The target, a RES domain-containing protein from Pseudomonadota: MIVLPALKTQAYRVHVPKWAFSPTSGAGAKEHGGRLNRPGVAALYLSLDDQTALAEYKQLSALMPPGLIVSYTINVTQLVDFRNGYSMQWDSLWQELYCDWRKLWFDERIEPPCWLLGDMALAQGAKGVLFPSLANPSGMNLVLYTDNLAESDLLEAYDPRGDLPHDARSWQ

The starting design, an 82-residue minibinder: MKLTKEIDEDGNVRLVAEFPDENGRLTLGMVIGFNVEEVSEEEVRKSLREFLEKIGKKAVKEFVEKLEEEVRKIFKKYLEEQ

Predicted structure:
């Protein structure tokens, strides 16, 4: 398993209205699961550029509900570095990363094998995983296990004008 | 404000409004997508206005007003080409 010791970057996520009030929260993925987290594990899924975040926000109907694009400042340590994809350096289970986890879980009630990859990352003390986007082949995604961030780590919305509806510290 | 428009051969439109800071870094943006052949301008505008009501921020109002202007232009051009 390849580990990146530190990452300082910008990241992006498109939020539907329900989650726009808590942009650094991993609560949505904690409730429903995600590609790299089982339910009960807080996780925030980000993209390393806005075009990738937009590609991840897929329209499934003739009218997509509007989304709010939020940018973030990231400075975190100890990430699983899957940016170059699968190779023989990785446990063979990493070939299951892009399984149809939503169909497996929500339609078939089978635990998706990609959840075991999240378990492996957490067991190694990783704070997240860097992995290629399928929606934008040149793009990279970052999942952060938000409950595992240390006080020395940084994850915050970049909102110098105060234009976001709320963050956790200004919640009314 | 930076505005990006993508229109494909099947009539799918994606509009993105982005608000950069003084150094060009993205701070906030808004995206909407629709198929110009399958929905009306009124439906798109209603969706934008409902989003504004939920969020209620000045920046979102600026995005919505700009996006509504672009939506009107897209539908006007589509109808002229019918």
């Amino acid at each position: 398993m390849i580990v990146l010791p530190a990452l300082k970057t910008q990241a992006y996520r498109v939020h539907v209205p329900k989650w726009a009030f808590s942009p650094t929260s991993g609560a949505g993925a904690k409730e429903h699961g995600g590609r790299l987290n089982r339910p009960g594990v807080a996780a925030l899924y980000l993209s390393l550029d806005d075009q990738t975040a937009l590609a991840e926000y897929k329209q499934l109907s003739a009218l997509m509900p509007p989304g709010l694009i939020v940018s973030y400042t990231i400075n975190v340590t100890q990430l699983v570095d899957f940016r170059n994809g699968y190779s023989m350096q990785w446990d063979s289970l990493w070939q299951e990363l892009y399984c149809d986890w939503r169909k497996l879980w929500f339609d078939e009630r089978i635990e998706p094998p990609c959840w075991l990859l999240g378990d492996m990352a957490l067991a190694q003390g990783a704070k997240g995983v860097l992995f290629p986007s399928l929606a934008n082949p040149s793009g990279m995604n970052l999942v952060l296990y938000t409950d595992n961030l240390a006080e020395s780590d940084l994850l915050e919305a970049y909102d110098p004008r105060g234009d976001l509806p709320h963050d956790a510290r200004s919640w009314q | 404000m930076k505005l990006t428009k993508e229109i494909d051969e099947d009539g799918n439109v994606r509009l993105v409004a982005e608000f950069p800071d003084e150094n060009g870094r993205l701070t906030l943006g808004m995206v909407i997508g629709f198929n110009v052949e399958e929905v009306s301008e009124e439906e798109v505008r209603k969706s934008l206005r409902e989003f504004l009501e939920k969020i209620g921020k000045k920046a979102v109002k600026e995005f919505v007003e700009k996006l509504e202007e672009e939506v009107r232009k897209i539908f006007k051009k589509y109808l002229e080409e019918q």

The binder's third strand lay along the target, making backbone hydrogen bonds with Ala62, Met64, Gly67, Ile69 and Ser71. On one side, its second strand faced the target helix bearing Asp50, Leu54 and Tyr57. On the other, its first helix and the following loop met the target's Pro17, Pro66, Leu68 and Pro165. All structures and binding outcomes here were computed, not measured. Each mutant was built on the incumbent, the best design so far, and compared with it; mutations always refer to the binder.

Predicted binding for Arg25→Lys/Thr27→Val was about equal to that of the starting design, which stayed the incumbent. In a binder loop, Arg25 had packed against the target's Gln10 and Tyr158 and hydrogen-bonded to Thr73 and the Tyr72 backbone; lysine found no lasting partner. Val27, on the third strand, kept threonine's packing against the target's Tyr158 and Pro160 but lacked its backbone bond to Ser71. The lost bonds apparently contributed little.

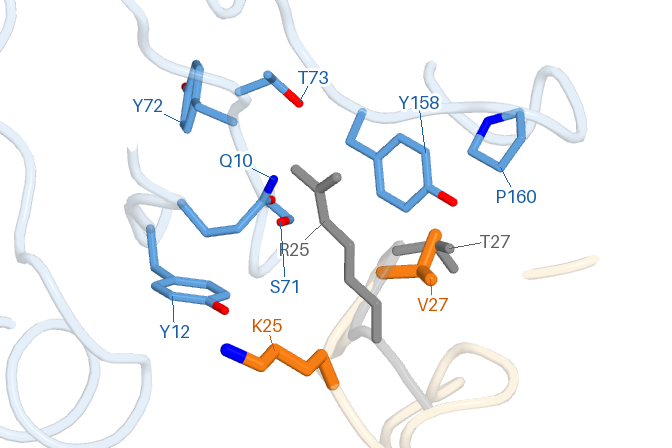
Arg25→Lys/Thr27→Val near the target's Ser71, Thr73 and Tyr158, with old side chains gray, new ones orange and target residues blue. Throughout, dashed lines are the polar contacts of just the one model drawn; some don't hold up in repeat predictions, and the text doesn't count them.

Once Glu18→Arg/Lys57→Arg was in the sequence, predicted affinity was higher, and this mutant became the incumbent. On the second strand, Glu18 had placed a negative charge beside the target's Asp50; arginine turned that repulsion into a salt bridge. Arg57 retained lysine's packing against the target's Leu164 and Pro165 and added hydrogen bonds to the Gly162 and Leu164 backbone, as suits a guanidinium group with several donors. Either change could have brought the gain.

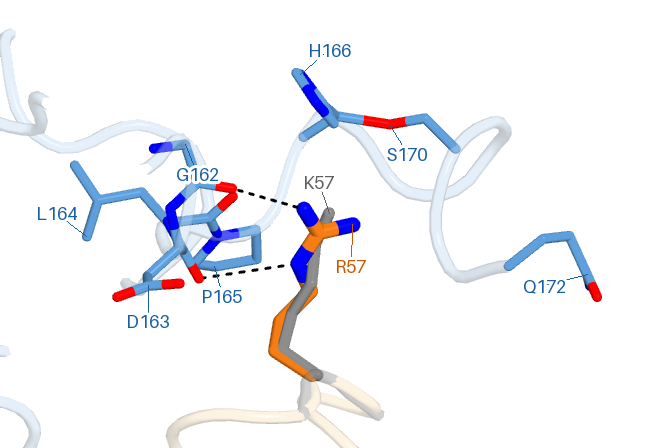
Lys57→Arg beside the target's Gly162, Asp163, Leu164 and Pro165.

Set against the new incumbent, Arg14→Lys/Leu28→Phe was inferior in modelled binding. Of the second-strand arginine's bonds to the backbone of the target's Leu54 and Tyr57, lysine kept only the first. Phe28 still met the target's Leu68 and Leu164 and also reached Asp163, while the binder's Met30 and Ile32 slipped off the target's Pro66. The bulkier ring may have disturbed the seating of the third strand.

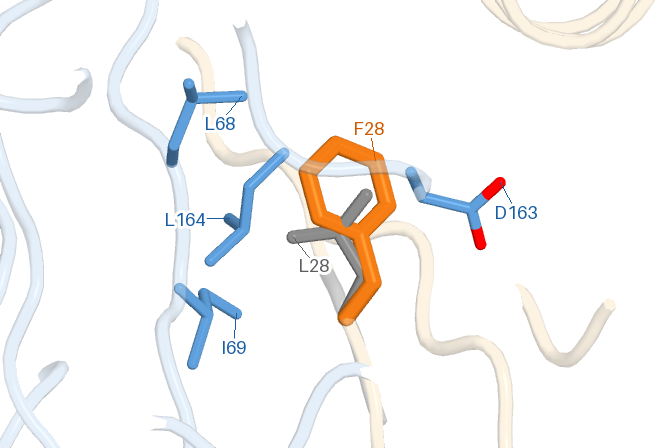
Leu28→Phe among the target's Leu68, Asp163 and Leu164.

With Arg25→Gln/Glu38→Met, the binder's predicted hold was essentially unchanged, and the incumbent stood. Glutamine exchanged arginine's hydrogen bonds for one to the target's Tyr12 and stayed against Tyr158. Met38, in a loop, rested on the target's Ala62 as glutamate had. Neither position appeared to need its charge.

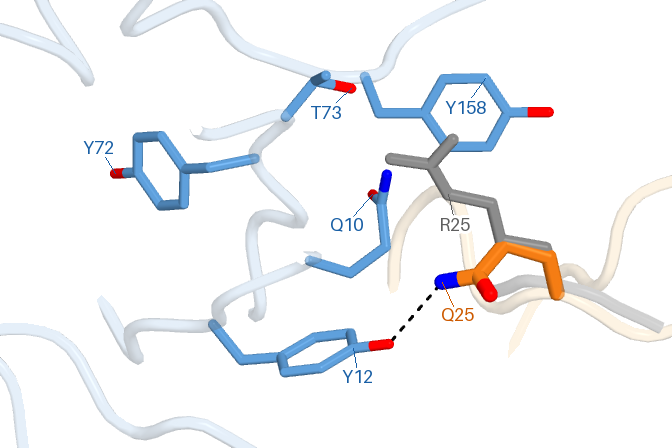
Arg25→Gln near the target's Gln10, Tyr12 and Tyr158.

Phe51→Leu/Ile55→Met was expected to leave the binder less able to bind. From the first helix, Phe51 had covered the target's Pro17, Pro66, Gly67 and Leu68. Leucine kept the prolines and reached Trp171 but let go of the other two. Met55 added the target's Leu68 and Trp171 to isoleucine's contact with Pro165. Two flexible aliphatic chains were perhaps a poor substitute for a broad ring and a compact neighbor.

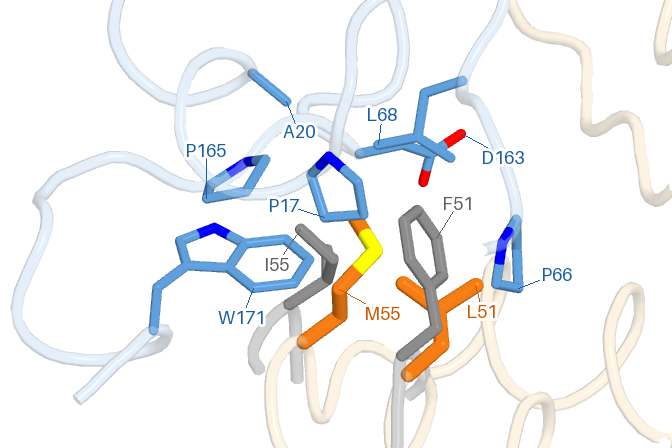
Phe51→Leu/Ile55→Met among the target's Pro17, Pro66, Leu68 and Trp171.

For Ile32→Tyr/Arg57→Leu, computed binding was far worse than the incumbent's. Tyr32 spread from isoleucine's partner, the target's Pro66, onto Leu63 and Pro65. Leu57, whose side chain cannot donate hydrogen bonds, lost the grip on the target's Gly162 and Leu164 backbone and lay only against Asp163. That loss was a plausible cause, although the larger residue at 32 may have shared in it.

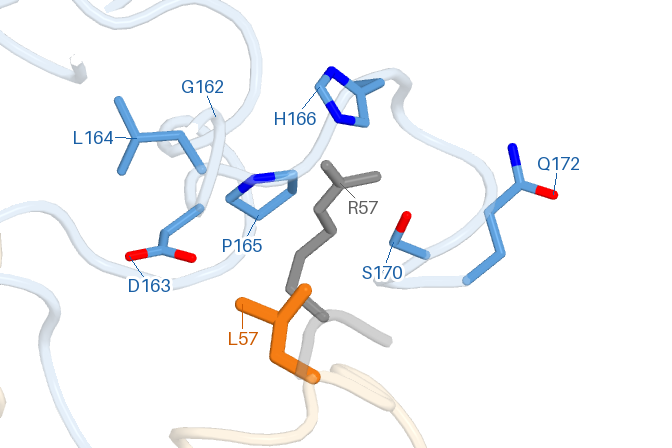
Arg57→Leu beside the target loop from Gly162 to Pro165.

After Phe19→Trp/Leu28→Asp, predicted affinity was much lower. Trp19 packed against the target's Arg161, which phenylalanine had only grazed. Asp28 gave up leucine's nonpolar contacts with the target's Leu68 and Leu164 and brought a carboxylate close to Asp159 and Asp163. Lost hydrophobic packing together with charge repulsion offered the likeliest explanation.

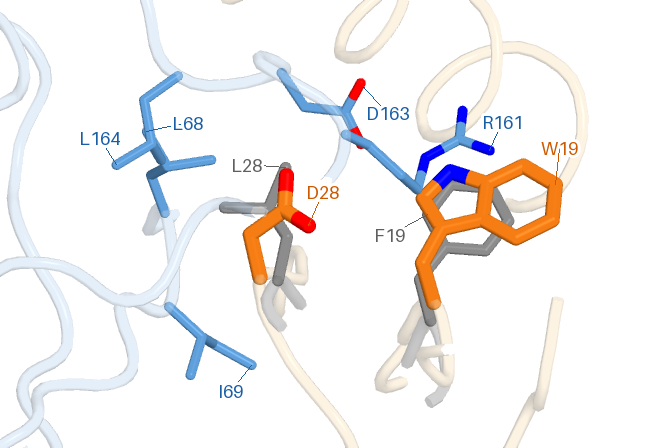
Phe19→Trp/Leu28→Asp near the target's Leu68, Arg161, Asp163 and Leu164.

The Asn12→Gln/Phe34→Met mutant proved inferior to the incumbent in modelled binding. Asn12, on the second strand, had had no steady partner, and glutamine merely brushed the target's Ser61, Ala62 and Met64. On the third strand, Phe34 had packed against the target's Leu63, whereas methionine only skimmed Ala62. A firm hydrophobic contact seemed to have been traded for glancing ones.

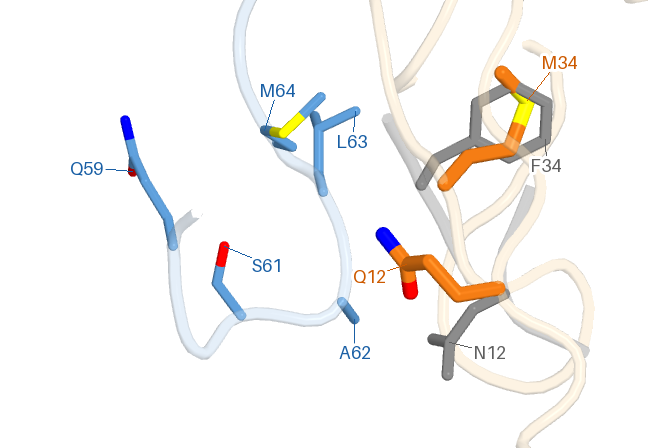
Asn12→Gln/Phe34→Met beside the target's Ser61, Ala62, Leu63 and Met64.

With Val31→Gln/Gly33→Arg, the predicted hold stayed much the same, and the incumbent was kept. Both positions preserved their backbone bonds to the target's Gly67 and Met64. Gln31 still packed against the target's Leu54 and Tyr57, while Arg33 reached Gln59 and Met64 and bonded to the Tyr57 backbone, a bond that the binder's Arg14 gave up. The strand pairing may have mattered more here than the side chains.

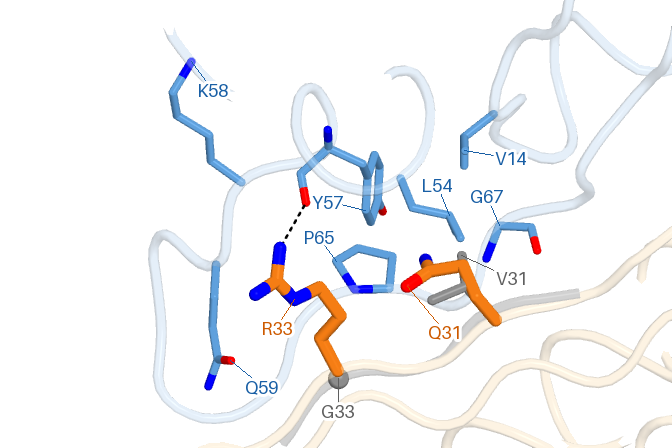
Val31→Gln/Gly33→Arg near the target's Leu54, Tyr57, Gln59 and Gly67.

Leu28→Tyr/Phe51→Val was predicted to make the binder less able to bind. Tyr28 hydrogen-bonded to the target's Asp163 but left Leu68 and Leu164. The small Val51 touched only the target's Pro66 and Trp171, abandoning Pro17, Gly67 and Leu68. Both positions thus withdrew from Leu68, and the new polar bond apparently could not compensate.

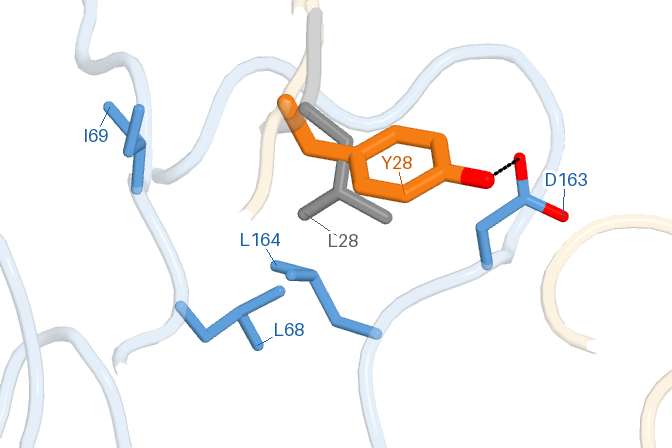
Leu28→Tyr among the target's Leu68, Asp163 and Leu164.

Computed binding for Phe34→Met/Phe51→Tyr fell far below the incumbent's. Met34 again failed to pack against the target's Leu63. Tyr51 retained the target's Pro66 and Leu68 and gained Trp171, but lost Pro17 and Gly67. Its hydroxyl may have been hard to accommodate in this nonpolar patch, though its effect was not separated from that of Met34.

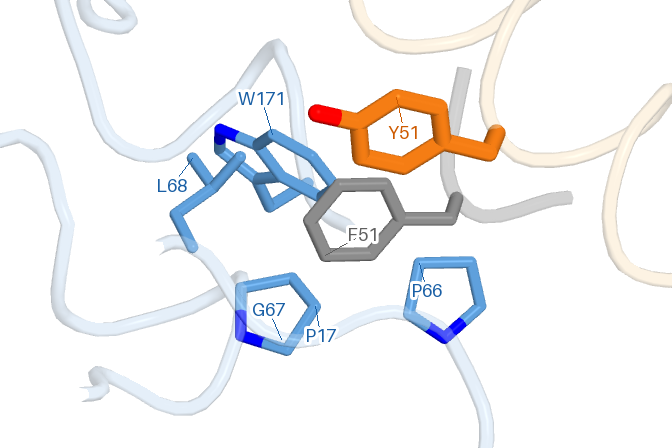
Phe51→Tyr among the target's Pro17, Pro66, Leu68 and Trp171.

Once Val39→Leu/Val44→Tyr was introduced, predicted affinity dropped sharply. Val39, in a loop, had rested on the target's Ala62, and Val44, in the first helix, had lightly touched Leu63. Neither larger residue kept a steady contact. The binder's Arg14 also shifted from the target's Leu54 and Tyr57 toward Ala62, ending near the like charge of Lys58. The added bulk may have rearranged this end of the interface.

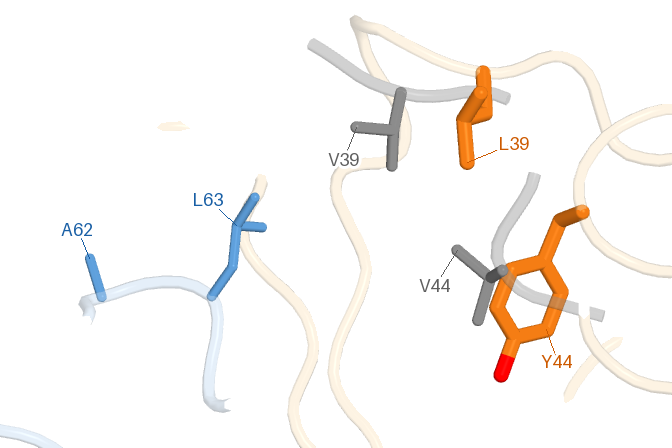
Val39→Leu/Val44→Tyr near the target's Ala62 and Leu63.

Compared with the incumbent, Met30→Phe/Phe34→Leu was markedly inferior in modelled binding. Position 30, on the third strand, moved from the target's Pro66 to Leu68, while the binder's Phe51 lost Gly67 and Leu68, suggesting that the two rings competed for space. Leu34 made only faint contact with the target's Leu63 and its neighbors, so both mutations may have cost packing.

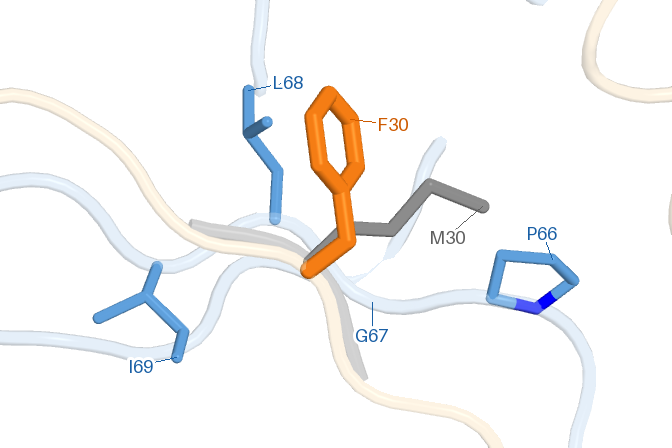
Met30→Phe beside the target's Pro66, Gly67 and Leu68.

With Arg14→Glu/Leu79→Lys, the predicted hold tightened, and this mutant became the incumbent. Glu14 surrendered arginine's bonds to the target's Leu54 and Tyr57 backbone and formed a salt bridge with Lys58. Position 79, in the second helix, had no steady contact before or after. The charge reversal was therefore the likelier source of the gain: an acid apparently suited the neighborhood of Lys58 better than arginine or lysine had.

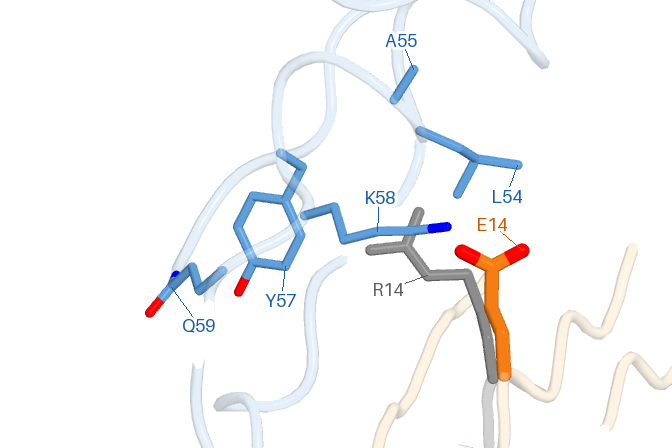
Arg14→Glu near the target's Leu54, Tyr57 and Lys58.

Arg25→Asn/Gly56→Phe was expected to leave the binder far less able to bind. Asn25 kept only the packing against the target's Tyr158. Gly56 had grazed the target's Trp171, and phenylalanine did no more than graze Asp163; the binder's Leu28 also lost the target's Leu164. Since lysine and glutamine had been tolerated at 25, suspicion fell on replacing the glycine, whose backbone freedom the loop may have required.

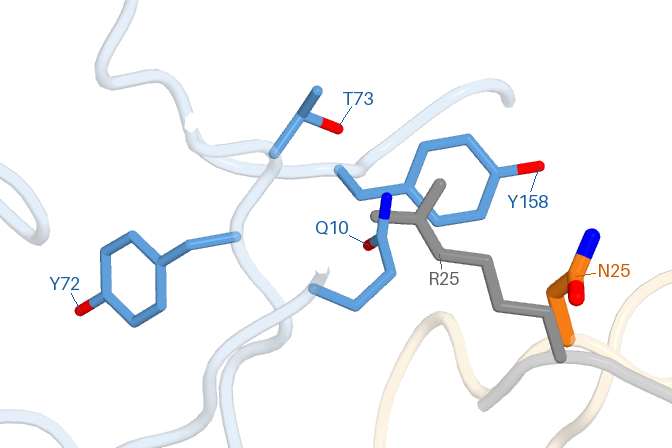
Arg25→Asn near the target's Gln10, Thr73 and Tyr158.

For Pro20→Trp/Glu53→Asp, predicted binding was about level with that of the incumbent, which was retained. Neither position 20, on the second strand, nor 53, in the first helix, had a steady target contact in either form. The binder's Thr27 lost its backbone bond to the target's Ser71, again without evident cost.

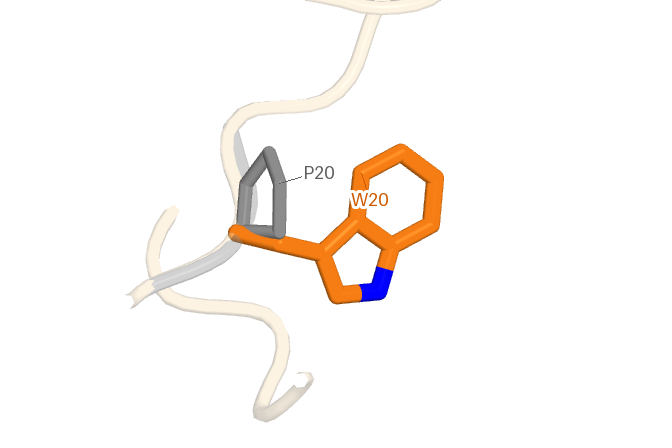
Pro20→Trp, with no target residue close enough to be drawn.

The best design overall carried Arg14→Glu/Glu18→Arg/Lys57→Arg/Leu79→Lys. It was predicted to bind far better than the starting design, through a confidently modelled interface.

Its sequence: MKLTKEIDEDGNVELVARFPDENGRLTLGMVIGFNVEEVSEEEVRKSLREFLEKIGRKAVKEFVEKLEEEVRKIFKKYKEEQ

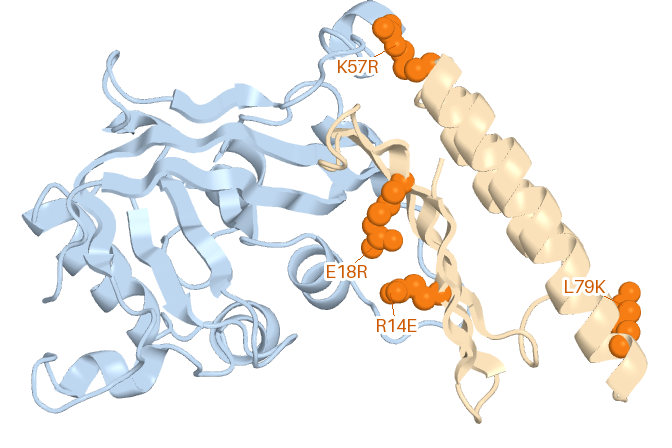
The final complex, with the target pale blue, the binder pale orange and the side chains that differ from the start as orange spheres.

For this target, the predictions favored a binder strand paired along Ala62 to Ile69 and flanked by hydrophobic side chains: Leu28 against the target's Leu68 and Leu164, Phe34 against Leu63, and Phe51 over Pro17, Pro66 and Leu68. Every mutant that replaced one of these three fared worse, although none changed it alone. Around this core, they favored complementary polar groups: an acid at binder position 14 for the target's Lys58, arginine at 18 for Asp50, and arginine at 57 for the loop backbone around Gly162.

Binder positions 20, 27, 31, 33, 38 and 53 accepted the substitutions tried, and 25 accepted lysine or glutamine. With the caution that all mutations came in pairs, the predictions argued against an acid facing the target's Asp50 or Asp163, a nonpolar residue at binder position 57, and added bulk at 28, 30, 39, 44 or 56.